# Mutations in a nanobody designed against a DUF2283 domain-containing protein

Target, a DUF2283 domain-containing protein: MEKDVTIWFDEEGDYLEVIFEHKKGYFKETENDAIMEKVDEQGNIIGFSVLKVSALKGKQPLSVTLKRQSA

Starting nanobody (VHH), numbered sequentially along the chain: QVQLVESGGGLVQPGGSLRLSCVASGFTKFMRYRAKWGWFRQAPGKEREGLSLISYATGSTTSYSDSVKGRFTISRDNAKNTVYLQMNSLKPEDTAVYYCVAYLRGFIEKYDYWGQGTQVTVSS

Computed backbone of the complex, before any changes:
Amino acid sequence: MEKDVTIWFDEEGDYLEVIFEHKKGYFKETENDAIMEKVDEQGNIIGFSVLKVSALKGKQPLSVTLKRQSA
Amino acid sequence: QVQLVESGGGLVQPGGSLRLSCVASGFTKFMRYRAKWGWFRQAPGKEREGLSLISYATGSTTSYSDSVKGRFTISRDNAKNTVYLQMNSLKPEDTAVYYCVAYLRGFIEKYDYWGQGTQVTVSS
Repeated sequence: MEKDVTIWFDEEGDYLEVIFEHKKGYFKETENDAIMEKVDEQGNIIGFSVLKVSALKGKQPLSVTLKRQSA
Repeated sequence: QVQLVESGGGLVQPGGSLRLSCVASGFTKFMRYRAKWGWFRQAPGKEREGLSLISYATGSTTSYSDSVKGRFTISRDNAKNTVYLQMNSLKPEDTAVYYCVAYLRGFIEKYDYWGQGTQVTVSS
């Protein structure tokens, strides 16, 4: 069963969320200090966020690799 | 522990000015970048009124409440984790408890933090 993926951008905050599952979760640090993974209580990745989105303009392609778990 | 502490309130005559400060502590870098900081007020027996918010990340501000537009100015100093409210041309109807607030933006996880408030009294 596929679920809607939400891309939510708050321009005033320069802040992006990409949400795979619309449920409560926790943001966890990654190796990139501008990117956080959103995880559920079981540790499954359910989204991610990006800080300072405008600082990425004209620099390099944004690449985000998430460690998806297949149960 | 997350805290917001207001200062700068007090008694002032109509037409006078005050500058409120709100110092934030206990916020992580991630929380700060998600934050909109700002000011609300509540007079006795009245509804709480939002005045304006300012983005930590961009400095972008919301529209001011019509009752204060042109008289009040919000600003921030990220290096000091401080948000300010400059209040000019004060009127008796500005008498209220002024609260500092921080909203952490998010699609689902939205949080708000409030200070204890500082009293502003404009007496004539």

All structures and changes in binding described here were predicted computationally, and none was measured.

## Phe30Ile

Incorporating Phe30Ile was predicted to leave affinity about the same. In the starting binder, Phe30 of CDR1 lay against a hydrophobic patch formed by target Tyr15, Phe27, Met36 and Leu51. The smaller isoleucine retained Phe27 and Met36, while binder Thr58 gained contact with target Asp14. An aliphatic side chain therefore appeared sufficient for this patch. The starting design remained the current lead.

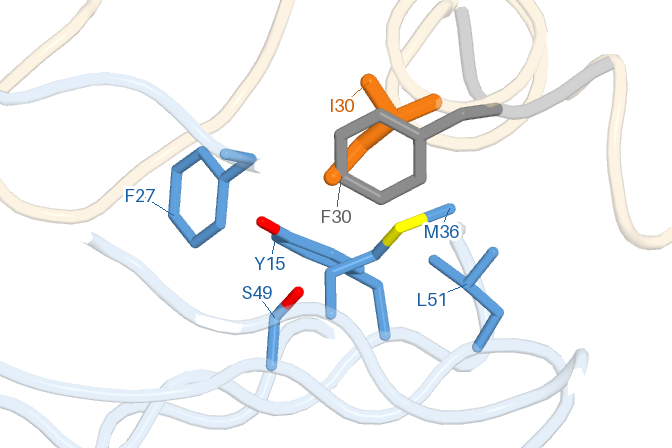
Phe30Ile, with the old side chain in gray, the new one in orange, and target Tyr15, Phe27, Met36 and Leu51 in blue. Here and below, any dashes link polar atoms that lie close in one sampled model; only those that persist from model to model count as bonds in the text.

## Trp37Phe + Arg105Thr + Ile108Gly

For the Trp37Phe + Arg105Thr + Ile108Gly variant, predicted binding was far weaker than that of the current lead. In CDR3, Arg105 had formed a salt bridge with target Asp10 and rested against Trp8, Gly13 and Tyr15, while Ile108 had met target His22 and Lys23. Trp37 of CDR1 had made no steady target contact. The variant could not be placed reliably on the target and was dropped. Lost CDR3 packing was a plausible cause, but no mutation could be singled out.

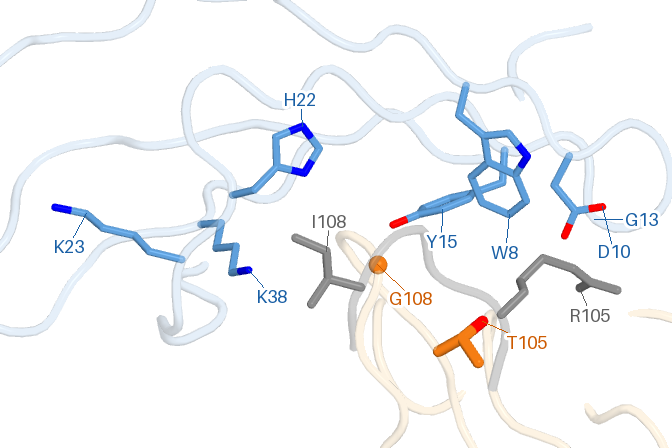
Arg105Thr and Ile108Gly, with target Trp8, Asp10, Tyr15, His22 and Lys23.

## Lys36Glu

Lys36Glu seemed to leave predicted affinity intact. The CDR1 lysine had formed a salt bridge with target Glu12, and glutamate put a like charge there instead. Binder Arg105 also lost its packing against target Tyr15. Tolerance of a charge reversal suggested that this bridge contributed little, as is common for ion pairs exposed to water. The mutation was not retained.

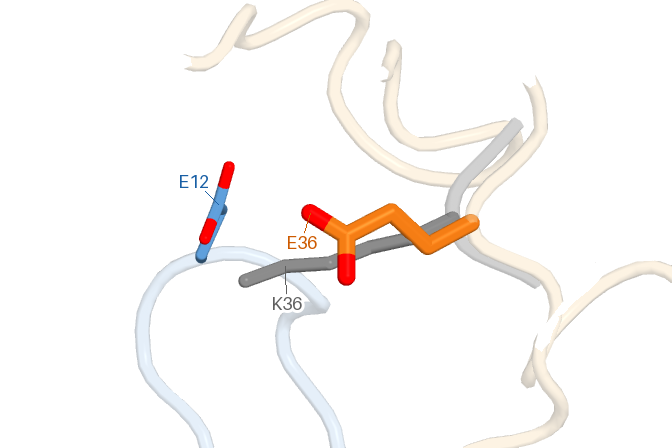
Lys36Glu beside target Glu12.

## Gly106Val

The Gly106Val variant lost affinity in the prediction and was set aside. Gly106 of CDR3 had only grazed target Trp8 and Glu17, and with valine no dependable binding geometry emerged. A side chain that branches close to the backbone may have strained the loop or crowded the target, although no contacts were available to confirm this.

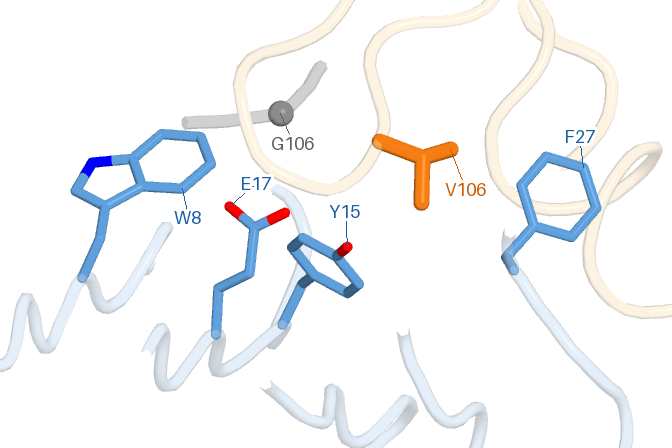
Gly106Val, with target Trp8, Tyr15, Glu17 and Phe27.

## Phe107Tyr + Glu109Val

With Phe107Tyr + Glu109Val, computed binding went down sharply. In CDR3, Phe107 had nestled among target Thr6, Trp8, Ile19 and His22, its backbone hydrogen-bonded to Glu17. Binder Glu109 had contacted target Lys24, hydrogen-bonded to the Gly25 backbone and paired with Lys38. The modelled complex was too uncertain to interpret. Valine cannot make those polar interactions, and a tyrosine hydroxyl may have been hard to accommodate, so either mutation could have been responsible. Neither was kept.

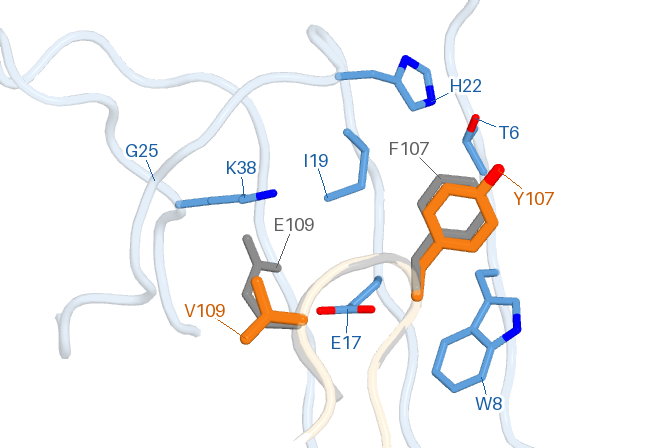
Phe107Tyr and Glu109Val, with target Thr6, Trp8, Ile19, His22, Gly25 and Lys38.

## Gly106Leu + Ile108Leu + Lys110Asp

Introducing Gly106Leu + Ile108Leu + Lys110Asp into CDR3 did not appreciably alter predicted affinity. Leu106 reached target Phe27, whereas Leu108 gave up the packing against target His22 and Lys23 and merely brushed His22. Position 110 made no steady target contact in either form.

Elsewhere, binder Lys29 met target Glu29 and binder Arg34 formed a salt bridge with target Asp10, but binder Ser55 and Thr58 lost their hydrogen bonds to the target Glu12 backbone. Gains and losses may have cancelled, and the current lead was unchanged.

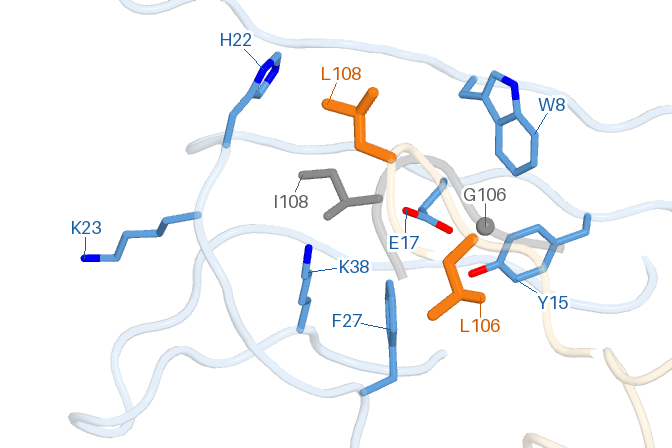
Gly106Leu and Ile108Leu, with target Trp8, Glu17, His22, Lys23 and Phe27.

## Ser60Arg + Arg105Asn

When the Ser60Arg + Arg105Asn variant was assessed, its predicted binding was stronger than that of the current lead, which it replaced. Ser60 of CDR2 had lain against target Glu12, and the longer arginine hydrogen-bonded to the backbone of target Glu11, bringing positive charge to an acidic stretch. Asn105 lost the salt bridge with target Asp10 and only skimmed Trp8 and Tyr15, while binder Lys36 took up a bridge to Asp10. The new charge at position 60 may have helped, but the mutations were not separated in this variant.

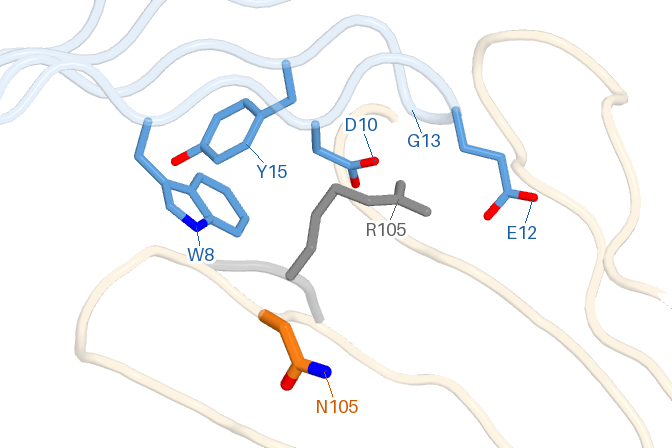
Arg105Asn, with target Trp8, Asp10, Glu12, Gly13 and Tyr15.

## Lys29Arg + Thr62Asp + Phe107Leu

Lys29Arg + Thr62Asp + Phe107Leu appeared to preserve modelled affinity and was not carried forward. In CDR1, Arg29 exchanged the lysine's salt bridge with target Asp33 for packing and a hydrogen bond to that residue's backbone. In CDR2, Asp62 placed a like charge near target Glu12, which threonine had scarcely touched. Leu107 lost target His22 but kept Thr6, Trp8, Ile19 and the hydrogen bond to Glu17, which also gained a salt bridge from binder Arg34. In this combination, position 107 did not seem to require an aromatic ring.

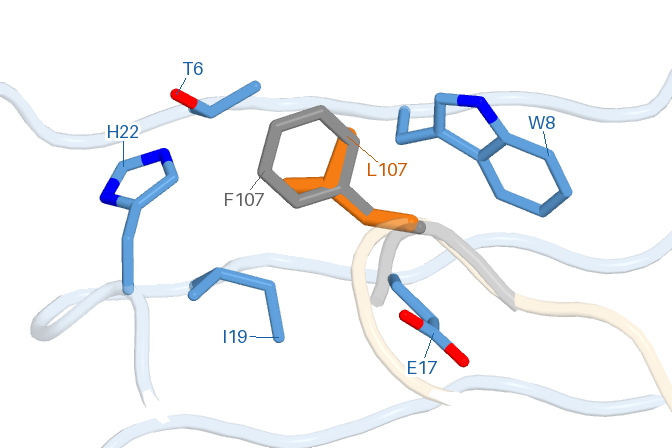
Phe107Leu, with target Thr6, Trp8, Glu17, Ile19 and His22.

## Phe30Leu + Phe107His

The Phe30Leu + Phe107His variant was predicted to lose affinity and was discarded. Leu30 held target Phe27 and Met36 but released Tyr15 and Leu51. His107 kept target Trp8, Ile19 and the hydrogen bond to Glu17 but lost Thr6 and His22, while binder Asn105 engaged target Trp8 and Asp10. Because isoleucine at position 30 had shed the same contacts harmlessly, the polar histidine on a largely hydrophobic surface was the likelier cause, though it was not tested alone.

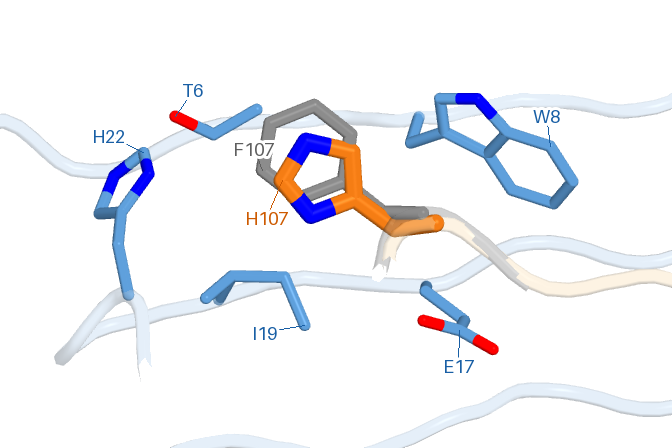
Phe107His, with target Thr6, Trp8, Glu17, Ile19 and His22.

## Gly106Phe

With Gly106Phe, predicted binding went up, and the variant became the current lead. Where glycine had made only glancing contacts, the phenyl ring settled against target Tyr15, Glu17 and Phe27. Binder Tyr33 also gained hydrogen bonds to target Asp14 and the Lys52 backbone, although binder Thr58 lost contact with target Gly13.

As the only mutation, Gly106Phe accounted for the gain, probably by filling vacant space beside the target's aromatic residues. Hydrophobic bulk alone seemed insufficient, since valine had been unfavorable and the leucine-containing variant had brought no gain.

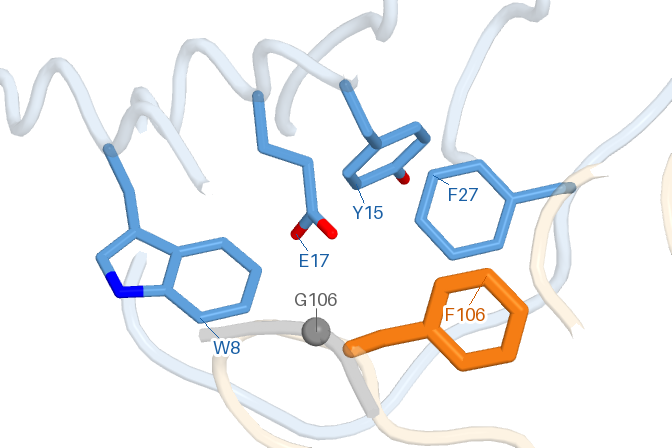
Gly106Phe, with target Trp8, Tyr15, Glu17 and Phe27.

## Ser55Arg + Glu109Tyr

Incorporating Ser55Arg + Glu109Tyr was predicted to reduce affinity greatly, and the current lead stood. Ser55 of CDR2 had been marginal to the interface, whereas arginine formed salt bridges with target Asp10 and Glu12. Tyr109, however, lost the hydrogen bond to target Gly25 and the salt bridge with Lys38, and made only faint contact with the nearby lysines. Binder Tyr33 also lost its bonds to target Asp14 and Lys52. Removal of Glu109 had again accompanied a large loss, suggesting that its charge mattered, although disruption by Arg55 could not be excluded.

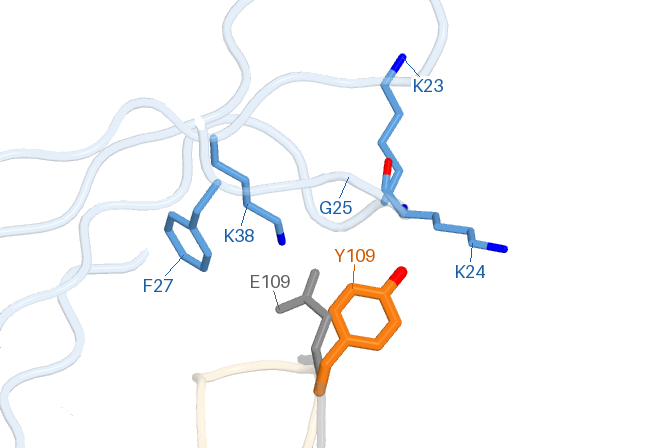
Glu109Tyr, with target Lys23, Lys24, Gly25, Phe27 and Lys38.

## Asn105Arg

For the Asn105Arg variant, computed binding was on par with that of the current lead, and the mutation was not adopted. Both side chains only brushed target Trp8. The restored arginine did not recover its original salt bridge with target Asp10, perhaps because the neighboring Phe106 had changed how the loop sat. Position 105 appeared to contribute little in this background.

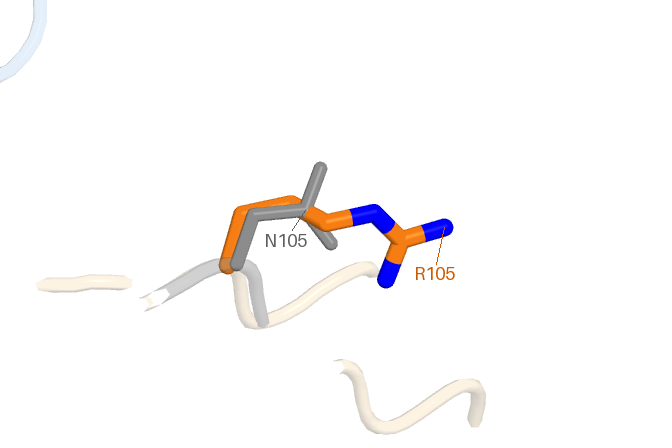
Asn105Arg, with no target residue close enough to be drawn.

## Ser55Asn + Phe106Ile

Ser55Asn + Phe106Ile seemed to diminish predicted affinity severely and was rejected. Asn55, like serine, hardly engaged target Glu12 and Gly13. Ile106 kept target Phe27 but lost Tyr15 and Glu17, and the nanobody shifted. Binder Phe30 left target Phe27 and met Ala34 and Ile35, while binder Tyr33 parted from target Asp14. Replacing the flat ring with a β-branched side chain was the more plausible cause, in keeping with the valine result, but it was not isolated.

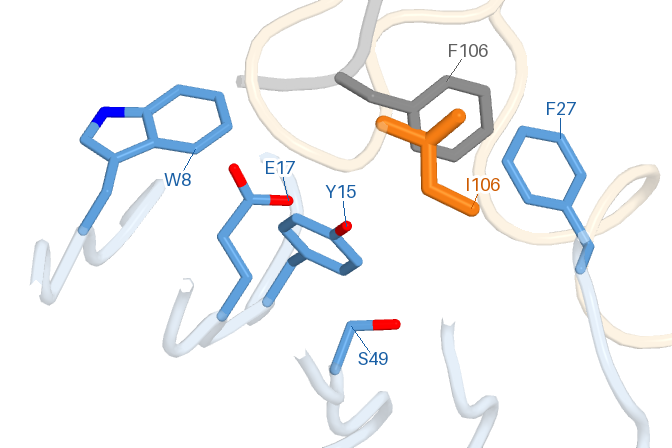
Phe106Ile, with target Trp8, Tyr15, Glu17, Phe27 and Ser49.

## Phe30Ile + Trp37Tyr + Asn105Arg

The Phe30Ile + Trp37Tyr + Asn105Arg variant gained predicted affinity and became the current lead. Ile30 contacted target Phe27, Met36 and Leu51 but not Tyr15, which binder Tyr33 now reached. Tyr37, like tryptophan, made no steady target contact, and position 105 still only grazed target Trp8.

Binder Lys29 gained a hydrogen bond to the target Asp33 backbone, and binder Thr58 regained target Gly13, while binder Arg34 and Ala57 lost some packing. Phe30Ile and Asn105Arg had each been neutral alone, the former in a different background. The contacts did not clearly explain the gain, which may have reflected an indirect effect of Tyr37 or the combination.

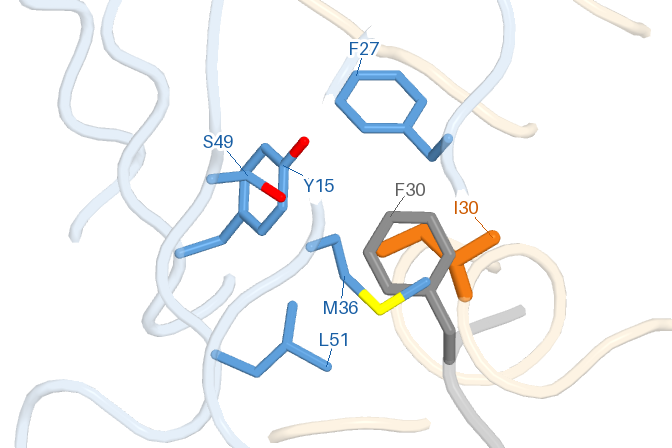
Phe30Ile, with target Tyr15, Phe27, Met36, Ser49 and Leu51.

## Tyr33Phe

With Tyr33Phe, modelled binding stayed about level. Tyr33 of CDR1 had hydrogen-bonded to the backbones of target Gly13, Asp14 and Lys52. Phenylalanine lost those bonds but still lay against target Asp14, Tyr15, Leu51 and Lys52. The ring thus seemed to matter more than the hydroxyl, whose bonds may only have repaid the cost of leaving water. The current lead kept its tyrosine.

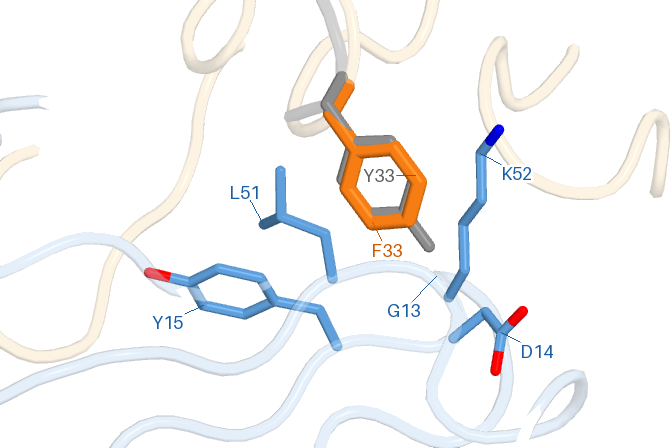
Tyr33Phe, with target Gly13, Asp14, Tyr15, Leu51 and Lys52.

## Phe106Leu

Introducing Phe106Leu was predicted to reduce affinity greatly, so phenylalanine was retained. In the current lead, Phe106 rested against target Phe27, and with leucine no trustworthy arrangement of the complex was obtained. That contact alone hardly explained so large a loss, but the rigid ring may have helped to seat CDR3. Leucine had earlier been tolerated in place of glycine, alongside other mutations, where there had been no ring to lose.

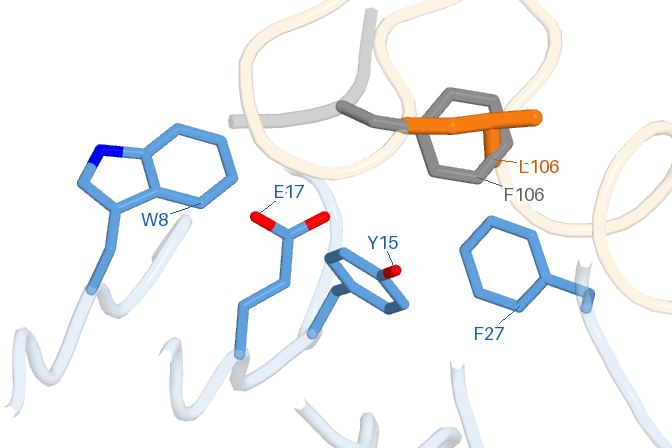
Phe106Leu, with target Trp8, Tyr15, Glu17 and Phe27.

## Tyr33Phe + Tyr103Leu + Phe106Leu

Predicted binding of the Tyr33Phe + Tyr103Leu + Phe106Leu variant was far weaker than that of the current lead, and it was not kept. The nanobody moved on the target, with Leu106 contacting target Phe27 and Met36 and Phe33 retaining only target Leu51 and Lys52. Binder Ile30 lost target Phe27, and binder Lys36 lost its salt bridge with target Glu12. Position 103 of CDR3 made no steady target contact before or after. Given the single-mutation results, Phe106Leu was probably sufficient for the loss, while the effect of Tyr103Leu remained unknown.

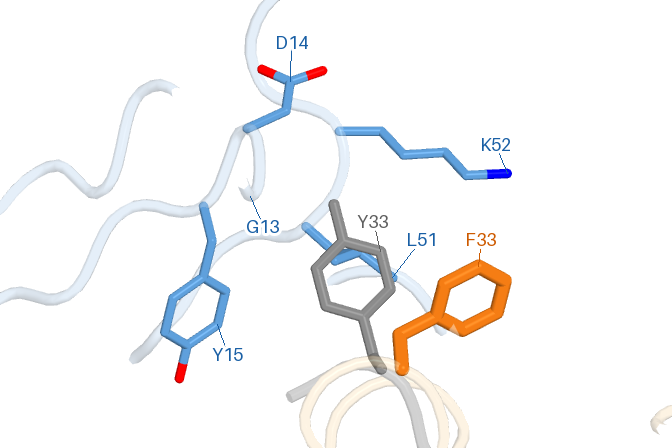
Tyr33Phe in the triple variant, with target Gly13, Asp14, Tyr15, Leu51 and Lys52.

## Phe30Ile + Trp37Tyr + Ser60Arg + Gly106Phe

The best design overall carried Phe30Ile + Trp37Tyr + Ser60Arg + Gly106Phe, with position 105 returned to its original arginine. Its predicted binding was far stronger than that of the starting nanobody, and its interface was modelled with confidence.

Final sequence: QVQLVESGGGLVQPGGSLRLSCVASGFTKIMRYRAKYGWFRQAPGKEREGLSLISYATGRTTSYSDSVKGRFTISRDNAKNTVYLQMNSLKPEDTAVYYCVAYLRFFIEKYDYWGQGTQVTVSS

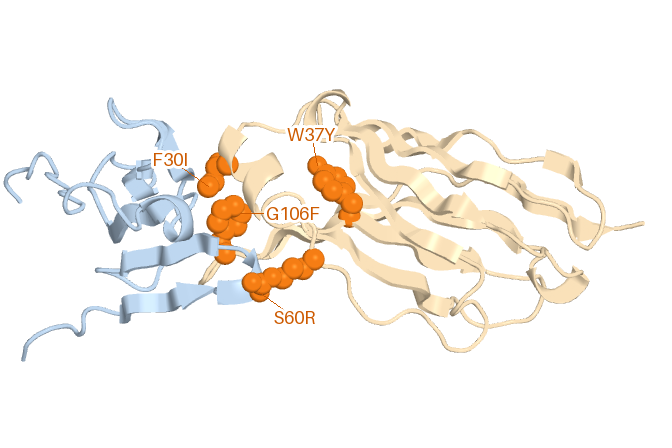
The final complex, with the target in pale blue, the binder in pale orange and the side chains that differ from the start as orange spheres.

Overall, the predictions favored a binder that covered the hydrophobic residues of the target's strands. The clearest preference was for phenylalanine at binder position 106, against target Phe27. Position 107 suited a nonpolar side chain, phenylalanine or leucine, against target Thr6, Trp8 and Ile19. In CDR1, position 30 accepted isoleucine or phenylalanine at the patch around target Phe27 and Met36, and position 33 accepted tyrosine or phenylalanine beside target Leu51 and Lys52.

Around this core, the favored designs carried complementary charges: binder Glu109 paired with target Lys38, and binder Arg34, Lys36 and Arg60 paired with target Asp10, Glu12 and Glu11, respectively. These were not equally important, since reversing the charge at position 36 was tolerated, and added salt bridges did not guarantee a gain. The predictions disfavored aliphatic replacements for Phe106 and, on evidence from combined mutations only, more polar rings at position 107 and loss of the carboxylate at position 109.